# Antibody contacts on the helices and loops of an aminotransferase domain

A protein surface that mixes acidic side chains, amides and exposed backbone with small nonpolar patches poses a chemical problem: a binder must replace the hydrogen bonds of the water it displaces while also fitting closely. Here an antibody Fv faced such a site on an aminotransferase class I/class II large domain-containing protein from Gammaproteobacteria.

Target sequence: MIRQFRQGAEQIGLQLMDSFTPIQPILVGDSARAVRLSQMLRERGVMVSAIRPPTVPAGSARLRVTLSAAHSEAQVQLLLSALADCFSELQAEPSHA

Starting Fv: VH: EVQLQQSGPELVQPGASVKISCKTSGYNFNLQTMHWVKQSHGKSLEWIGGIYIRKGKTSYKQSFKDKATLTVDKSSSTAYMELNSLTSEDSAVYYCATNGGKYWGQGTLVTVSA VL: DILLTQSPAILSVSPGERVSFSCRASQSVSNYFHWFQQRINGSPRLLIEYATSLASGIPSRFSGSGSGTDFTLTINSVESEDIADYYCQQFNYYSSTFGSGTKLEIK

Predicted structure:
Amino acid sequence: MIRQFRQGAEQIGLQLMDSFTPIQPILVGDSARAVRLSQMLRERGVMVSAIRPPTVPAGSARLRVTLSAAHSEAQVQLLLSALADCFSELQAEPSHA
Amino acid sequence: EVQLQQSGPELVQPGASVKISCKTSGYNFNLQTMHWVKQSHGKSLEWIGGIYIRKGKTSYKQSFKDKATLTVDKSSSTAYMELNSLTSEDSAVYYCATNGGKYWGQGTLVTVSA
Amino acid sequence: DILLTQSPAILSVSPGERVSFSCRASQSVSNYFHWFQQRINGSPRLLIEYATSLASGIPSRFSGSGSGTDFTLTINSVESEDIADYYCQQFNYYSSTFGSGTKLEIK
């Protein structure tokens, strides 16, 4: 599961942090974007945490994806599709910077 | 092995349209966003837009919204960019690239005759 | 759009020298900052992703550093194959822009 997830996330263009564990952090950087992505994923039934300052350094906000040994190949593909959808939709939002 | 193969060079008249193809292999086409980039002779790279293939959702740089149209054919794993109402300022090499710039096509030279 | 200013326009160095390329953003960018190499008649090639991460297949003599608005690409010991144009890119969720490029020449 972890290898399937990591290969798919890399092909989507996500920045993965090093992890051999079921906990797979995806670096987002900006806190507002991390929170927005977490909300968008939750609306699709994908529960991930937005990890932000002060828990992590400023500019290093991330999503925490937790994989389960019970996840099927199809469930990992649905997770990857949800991530791809949400990152693409966020790209289309007006800039606040 | 991921490969992006673009269609060949085009010599076109002002006012015409051109459609550039970018055929892909070796990766999950549907989860990609395909980006298009313009490079005029002797100048920098300019992002034109992107298409999220799974949903067909496009985004464009404002200056290209009326110039470029991005489409895909999922059955052939091919992305397209059509440029309309061509002028000499559209003469450039055009690239397709996967999200993050990890893979690029070889470029398509478009020359609009003066 | 976020403006990326690259300097200098041309770097001329001898083989084996250390060289650094500068890119400044008009406002702070997140971690969505990449460096590309483009050899003559070639397509752009990703060198550094997310400001500091060496891309797959790129020699370890390349490195990226910087934060906020100031970013640096470094080649520790220039080789003849490094003759190319080098571009910075910001790619955030709302827009993407490239710098104007720096040409690397070997004396």
């Amino acid at each position: 599961m972890i290898r399937q997830f990591r290969q798919g996330a890399e092909q989507i263009g996500l920045q993965l942090m090093d992890s051999f564990t079921p906990i797979q952090p995806i670096l987002v950087g900006d806190s507002a974007r991390a929170v927005r992505l977490s909300q968008m994923l939750r609306e699709r039934g994908v529960m991930v945490s937005a990890i932000r300052p002060p828990t992590v350094p400023a500019g290093s906000a991330r999503l925490r994806v937790t994989l389960s040994a019970a996840h099927s190949e199809a469930q990992v593909q649905l997770l990857l599709s949800a991530l791809a959808d949400c990152f693409s939709e966020l790209q289309a939002e007006p800039s606040h910077a | 092995e991921v490969q992006l193969q673009q269609s060949g060079p085009e010599l076109v008249q002002p006012g015409a349209s051109v459609k550039i193809s970018c055929k892909t292999s070796g990766y999950n086409f549907n989860l990609q966003t395909m980006h298009w980039v313009k490079q005029s002779h002797g100048k920098s790279l300019e992002w034109i837009g992107g298409i999220y293939i799974r949903k067909g959702k496009t985004s464009y740089k404002q200056s290209f919204k009326d110039k470029a149209t991005l489409t895909v054919d999922k059955s052939s794993s091919t992305a397209y960019m059509e440029l309309n109402s061509l002028t000499s300022e559209d003469s450039a090499v055009y690239y397709c690239a996967t999200n993050g710039g990890k893979y690029w096509g070889q470029g398509t030279l478009v020359t609009v005759s003066a | 759009d976020i403006l990326l200013t690259q300097s200098p326009a041309i770097l001329s160095v001898s083989p084996g020298e250390r060289v650094s390329f500068s890119c400044r953003a008009s406002q702070s960018v997140s971690n969505y900052f990449h460096w590309f190499q483009q050899r003559i008649n070639g397509s752009p090639r990703l060198l550094i992703e997310y400001a500091t991460s060496l891309a797959s297949g790129i020699p370890s003599r390349f490195s990226g550093s910087g934060s906020g608005t100031d970013f640096t690409l470094t080649i520790n010991s220039v080789e003849s194959e490094d003759i190319a144009d080098y571009y910075c890119q910001q790619f955030n969720y709302y827009s993407s822009t490239f710098g104007s490029g720096t040409k690397l020449e070997i004396k």

All structures and effects on binding were computed from predictions of the interface, and none was measured. Numbering is sequential along each chain, and binder residues are labelled heavy or light. Each trial was made on, and compared with, the baseline, the best design up to that point.

## Heavy CDR2 and the light-chain loops

Trial 1 combined heavy Y to L at position 52, light Y to A at position 32 and light Y to F at position 93, and was predicted to bind far worse. Heavy Y52 had rested on target A84, D85 and S88, hydrogen bonding to the side chain and backbone of D85. Light Y93 had lain against target R33, F87 and Q91, while light Y32 made only glancing contact. The variant could not be placed reliably, and no single mutation could be blamed.

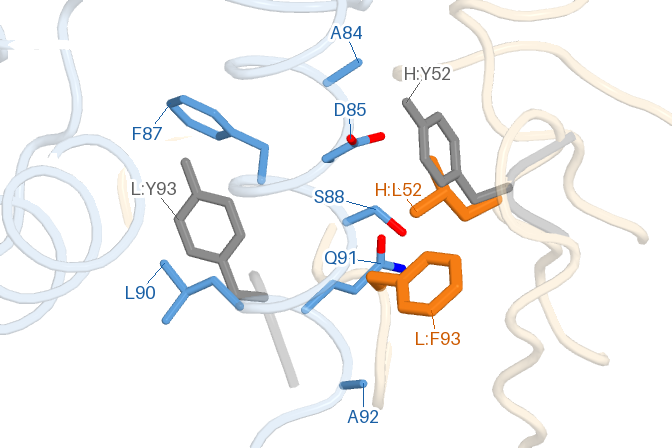
Light Y to F at position 93 and heavy Y to L at position 52, overlaid on the baseline pose near target D85 and F87, with old side chains gray, new ones orange and target residues blue. Only one of the repeated predictions is pictured each time, with dashes for its possible hydrogen bonds; the text counts only contacts that most of the models share.

In trial 2, light Q to E at position 27, Y to R at position 50 and Y to P at position 93 came out far behind in the prediction. Light Q27 had scarcely reached the target, but light Y50 had bonded to the target G13 backbone and leaned on Q15. Removing two contacting rings was a plausible cause, though no dependable pose emerged.

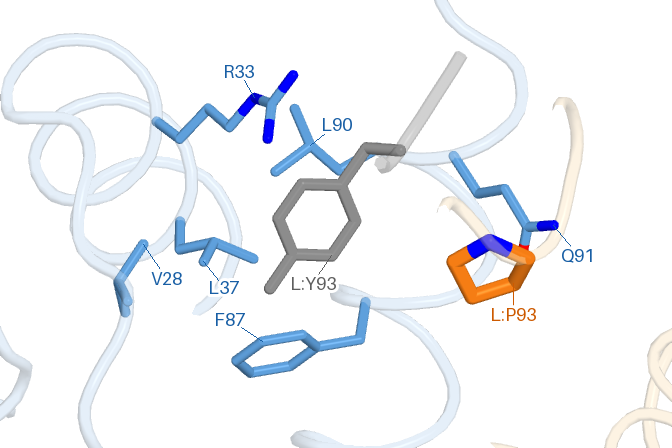
Light Y to P at position 93, overlaid on the baseline pose near target R33, F87 and Q91.

Trial 3, heavy Y to F at position 52 alone, was predicted to bind worse. Phenylalanine retained the ring but lacked the hydroxyl, suggesting that the hydrogen bonds to target D85 mattered. Its own contacts were uncertain.

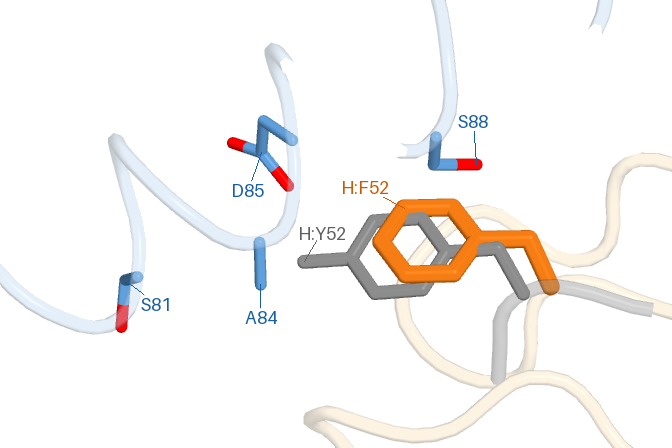
Heavy Y to F at position 52, beside target A84, D85 and S88.

The modelled interface deteriorated with heavy R to N at position 54 in trial 4. Arginine had formed a salt bridge with target D85. The new pose was unresolved, but a short, neutral amide could not have supplied that charge pairing.

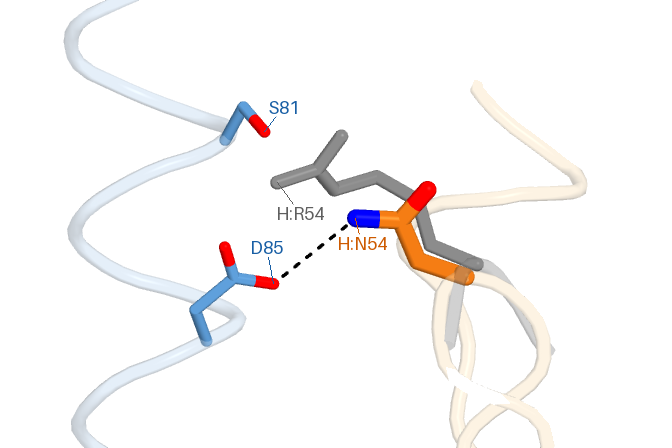
Heavy R to N at position 54, near target S81 and D85.

Trial 5, light S to I at position 30, left the prediction about level and was not kept. Serine had lacked a steady partner, whereas isoleucine met target D30. Losses elsewhere, including the salt bridge from heavy K102 to target E10, may have cancelled that gain.

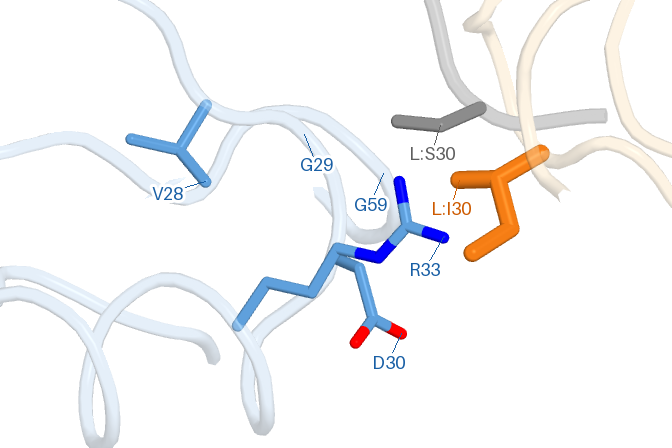
Light S to I at position 30, near target G29, D30 and R33.

Trial 6 joined heavy Y to E at position 52, heavy K to Q at position 57 and light N to H at position 31, and the modelled interface deteriorated sharply. Heavy K57 had been peripheral, and light N31 had bonded to target Q15. Glutamate removed the ring and may have been repelled by target D85, but there was no trustworthy pose to confirm this.

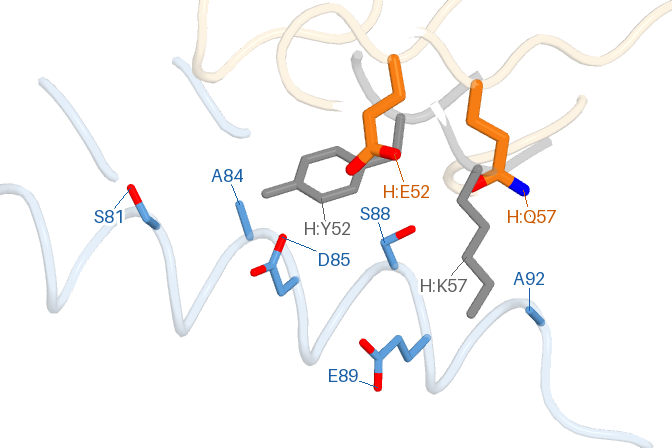
Heavy Y to E at position 52 and K to Q at position 57, along target D85, S88 and E89.

## The CDR1 loops and their neighbours

Trial 7, heavy Y to R at position 27, was predicted to bind better and became the baseline. Tyrosine had only grazed target Q11. Arginine lay against target E73 and Q77 and formed a salt bridge with E73, so its reach and positive charge probably suited this acidic spot. Heavy N28 gained a hydrogen bond to target Q11, while heavy Q32 lost its bond to that residue's backbone.

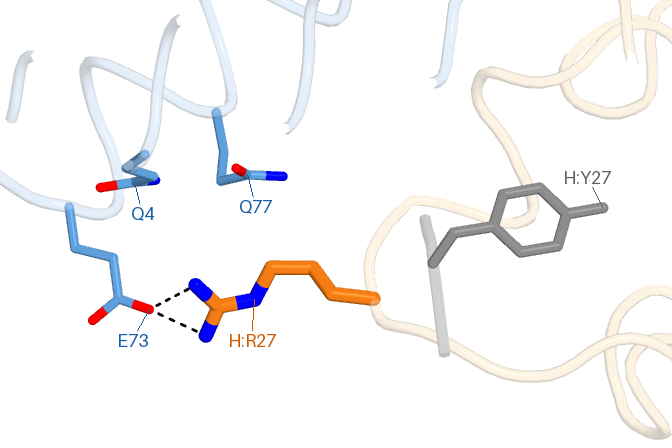
Heavy Y to R at position 27, near target E73 and Q77, with the old binder overlaid on the new pose.

With light N to I at position 31 in trial 8, the modelled interface improved, and the mutation was carried forward. Asparagine had by then only brushed target Q15 and L27. Isoleucine settled on target G29, where the lack of a side chain may have let a nonpolar group approach closely. Light S30 gained a hydrogen bond to target D30 and several backbone bonds changed, so the benefit may have been partly indirect.

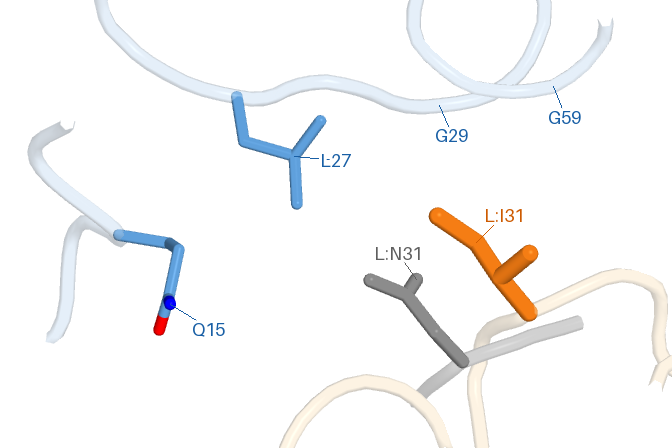
Light N to I at position 31, among target Q15, L27 and G29.

Trial 9 brought together heavy N to Y at position 28, light S to P at position 30 and light Y to V at position 50, and came out behind in the prediction. Heavy N28 had bonded to target Q11 and Q77; tyrosine spread across that area and bonded to Q4, but lost the Q77 bond. Light V50 preserved contact with target Q15 and L27, whereas light P30 and Y32 both lost hold of target D30. The broader packing apparently failed to offset these losses.

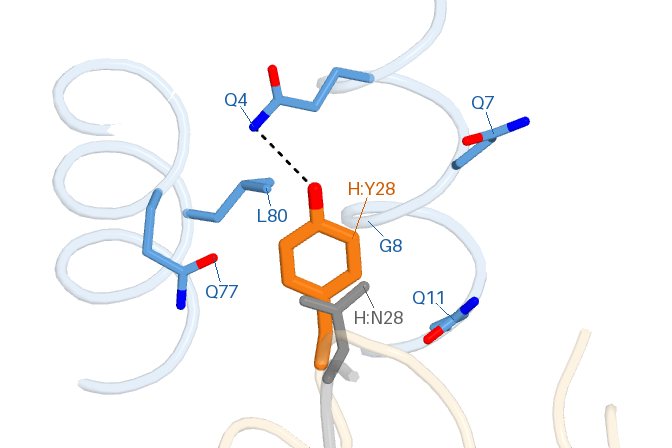
Heavy N to Y at position 28, among target Q4, Q11, Q77 and L80.

Heavy Y to Q at position 52, light I to N at position 31 and light F to L at position 33 were together predicted to bind far worse in trial 10. Heavy Q52 engaged only target S88, giving up A84 and D85, and light N31 no longer sat firmly on target G29. Either loss could have contributed. Light position 33 had no stable target contact in either form.

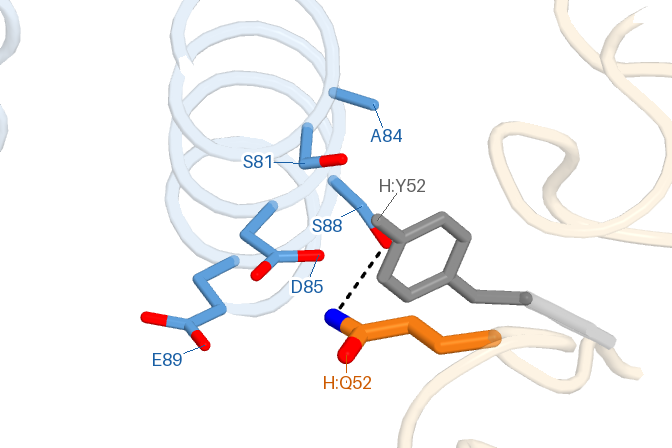
Heavy Y to Q at position 52, beside target A84, D85 and S88.

Trial 11, heavy L to Y at position 31, fell far behind in the prediction. Leucine had fitted among target I12, L80, S81 and A84, whereas tyrosine reached only I12 and S81. Heavy N28 also lost its bond to target Q77. The ring was probably a poor shape for this small, largely nonpolar patch.

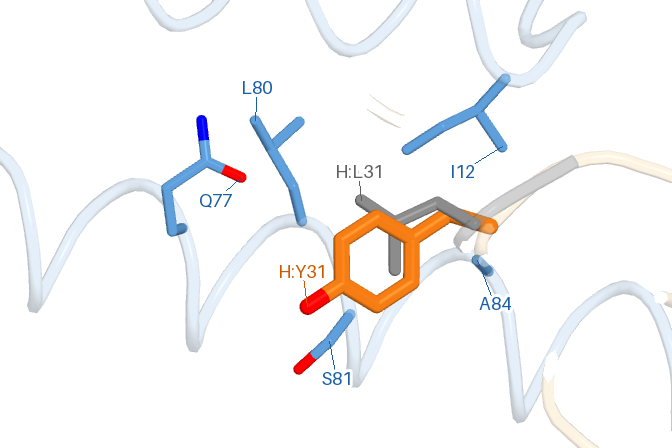
Heavy L to Y at position 31, facing target I12, L80, S81 and A84.

Light Y to D at position 94 left predicted binding essentially unchanged in trial 12 and was not adopted. Tyrosine had merely skimmed target Q91 through P94, and aspartate found no lasting contact, so little seemed to be at stake.

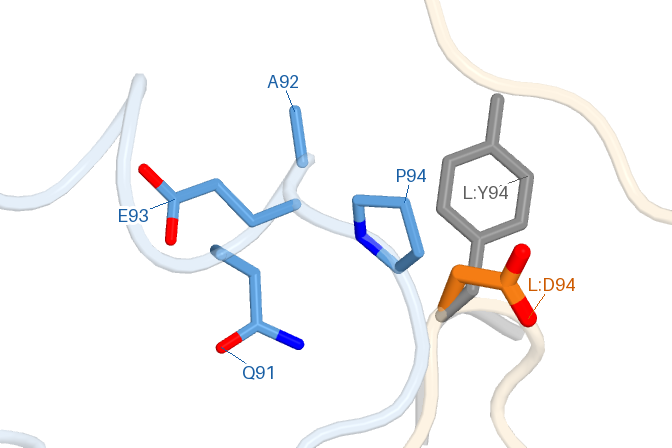
Light Y to D at position 94, near target Q91 through P94.

In trial 13, heavy L to I at position 31 was predicted to bind worse. Like tyrosine, isoleucine retained target I12 and S81 but lost L80 and A84. Because it matches leucine in size and branches closer to the backbone, the result pointed to shape as well as hydrophobicity.

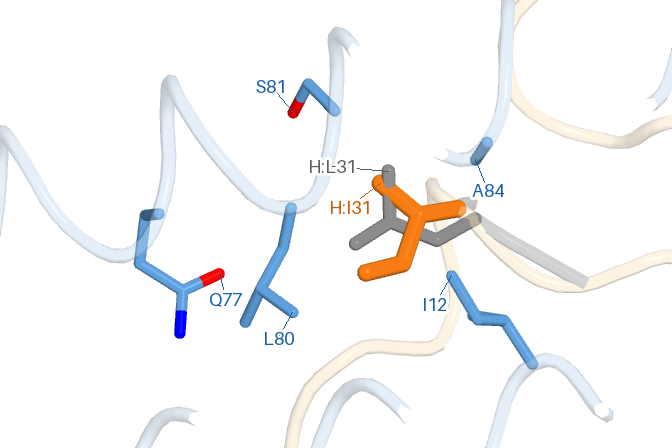
Heavy L to I at position 31, facing target I12, L80, S81 and A84.

## Light CDR2, the CDR3 loops and their surroundings

Trial 14 combined heavy I to V at position 53, light Y to T at position 50 and light Y to I at position 93; it came out ahead in the prediction, and all three entered the baseline. Light T50 kept tyrosine's contacts with target Q15 and L27 and added a hydrogen bond to Q15. Light S53 also bonded to target Q15, while heavy N99 and K102 bonded to the backbones of target I12 and L14, respectively. Heavy position 53 stayed off the target, light position 93 let go of target S95, and heavy L31 lost target I12 and A84. The smaller threonine may have let the polar network tighten, but its effect was not isolated.

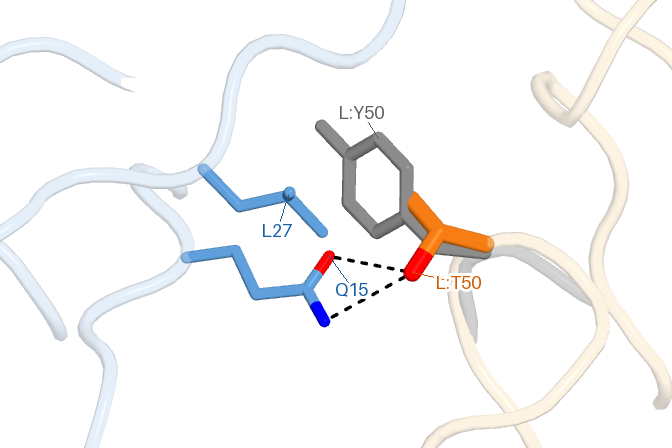
Light Y to T at position 50, beside target Q15 and L27.

With heavy Y to P at position 103, light S to H at position 30 and light Y to D at position 32 in trial 15, the modelled interface deteriorated greatly. The pose shifted. Proline lost tyrosine's hydrogen bond to target E10, and histidine touched target D30 without serine's bond. Light Y32 had bonded to the backbones of target V28 and D30 and lain against D30 and R33. Aspartate held none of these contacts, perhaps because target D30 repelled it.

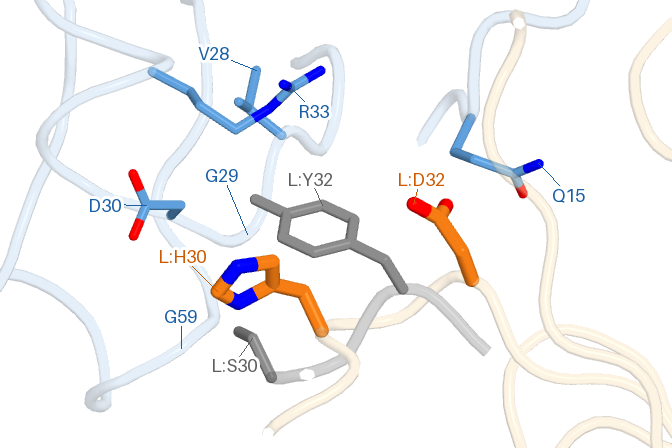
Light Y to D at position 32 and S to H at position 30, near target V28, D30 and R33.

Trial 16, heavy N to I at position 99, heavy G to N at position 100 and light I to Y at position 93, was predicted to bind worse. Heavy I99 traded the target I12 backbone bond for contact with Q11. Heavy N100 newly bonded to the target G13 backbone, and light Y93 reached target R33, L90 and Q91. However, the binder moved and the salt bridge from heavy R27 to target E73 broke, possibly outweighing those additions.

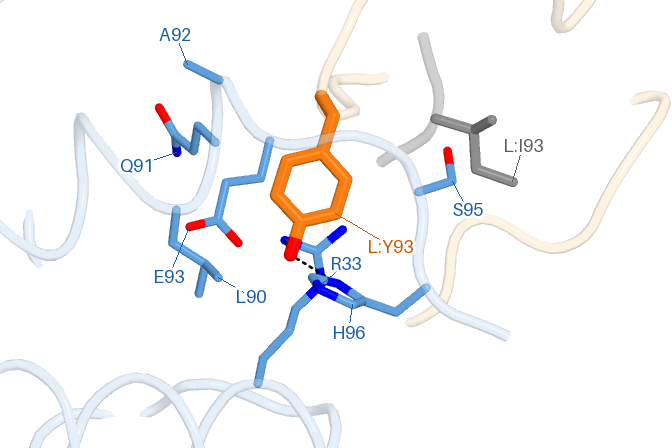
Light I to Y at position 93, near target R33, L90 and Q91, with the old binder overlaid on the new pose.

Trial 17 repeated light Y to D at position 94 on the newer baseline, with no appreciable change in predicted binding. Neither residue steadily engaged the target, and tyrosine was retained.

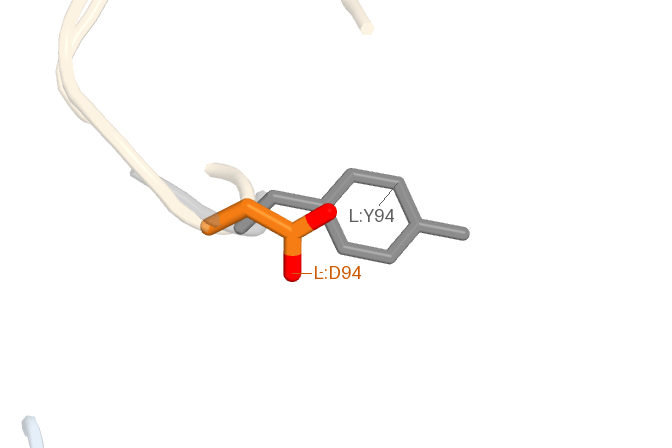
Light Y to D at position 94, with no target residue close enough to be drawn.

## The interface as a whole

The best design came from trial 14 and carried heavy R27 and V53 with light I31, T50 and I93. It was predicted to bind far better than the starting Fv, although confidence in its modelled interface was moderate.

Final Fv: VH: EVQLQQSGPELVQPGASVKISCKTSGRNFNLQTMHWVKQSHGKSLEWIGGIYVRKGKTSYKQSFKDKATLTVDKSSSTAYMELNSLTSEDSAVYYCATNGGKYWGQGTLVTVSA VL: DILLTQSPAILSVSPGERVSFSCRASQSVSIYFHWFQQRINGSPRLLIETATSLASGIPSRFSGSGSGTDFTLTINSVESEDIADYYCQQFNIYSSTFGSGTKLEIK

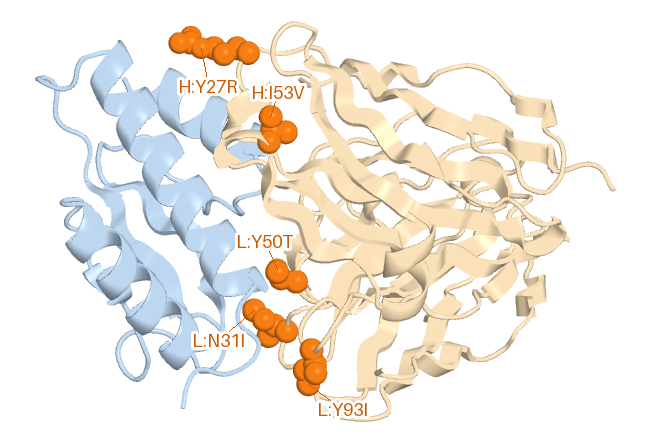
The whole final complex, with the target pale blue, the binder pale orange and side chains that differ from the start as orange spheres.

Along the target helices, the predictions favored arginines at heavy positions 27 and 54, opposite target E73 and D85. They also favored tyrosine at heavy position 52, offering both a ring and a hydroxyl, and leucine at heavy position 31 against target L80 and S81.

On the strands and loops, they favored nonpolar light I31 over target G29. Combined mutations gave less direct support to hydrogen-bonding side chains: light S30 and Y32 at target D30, light T50 at target Q15, and heavy N28, N99 and Y103 along target E10 to I12. Light position 94 tolerated either tyrosine or aspartate.

The predictions argued against an aromatic or beta-branched residue at heavy position 31, against every replacement tried for heavy Y52 and, more tentatively, against acids facing target D85 or D30. They also gave no reward for extra packing that came at the cost of a salt bridge.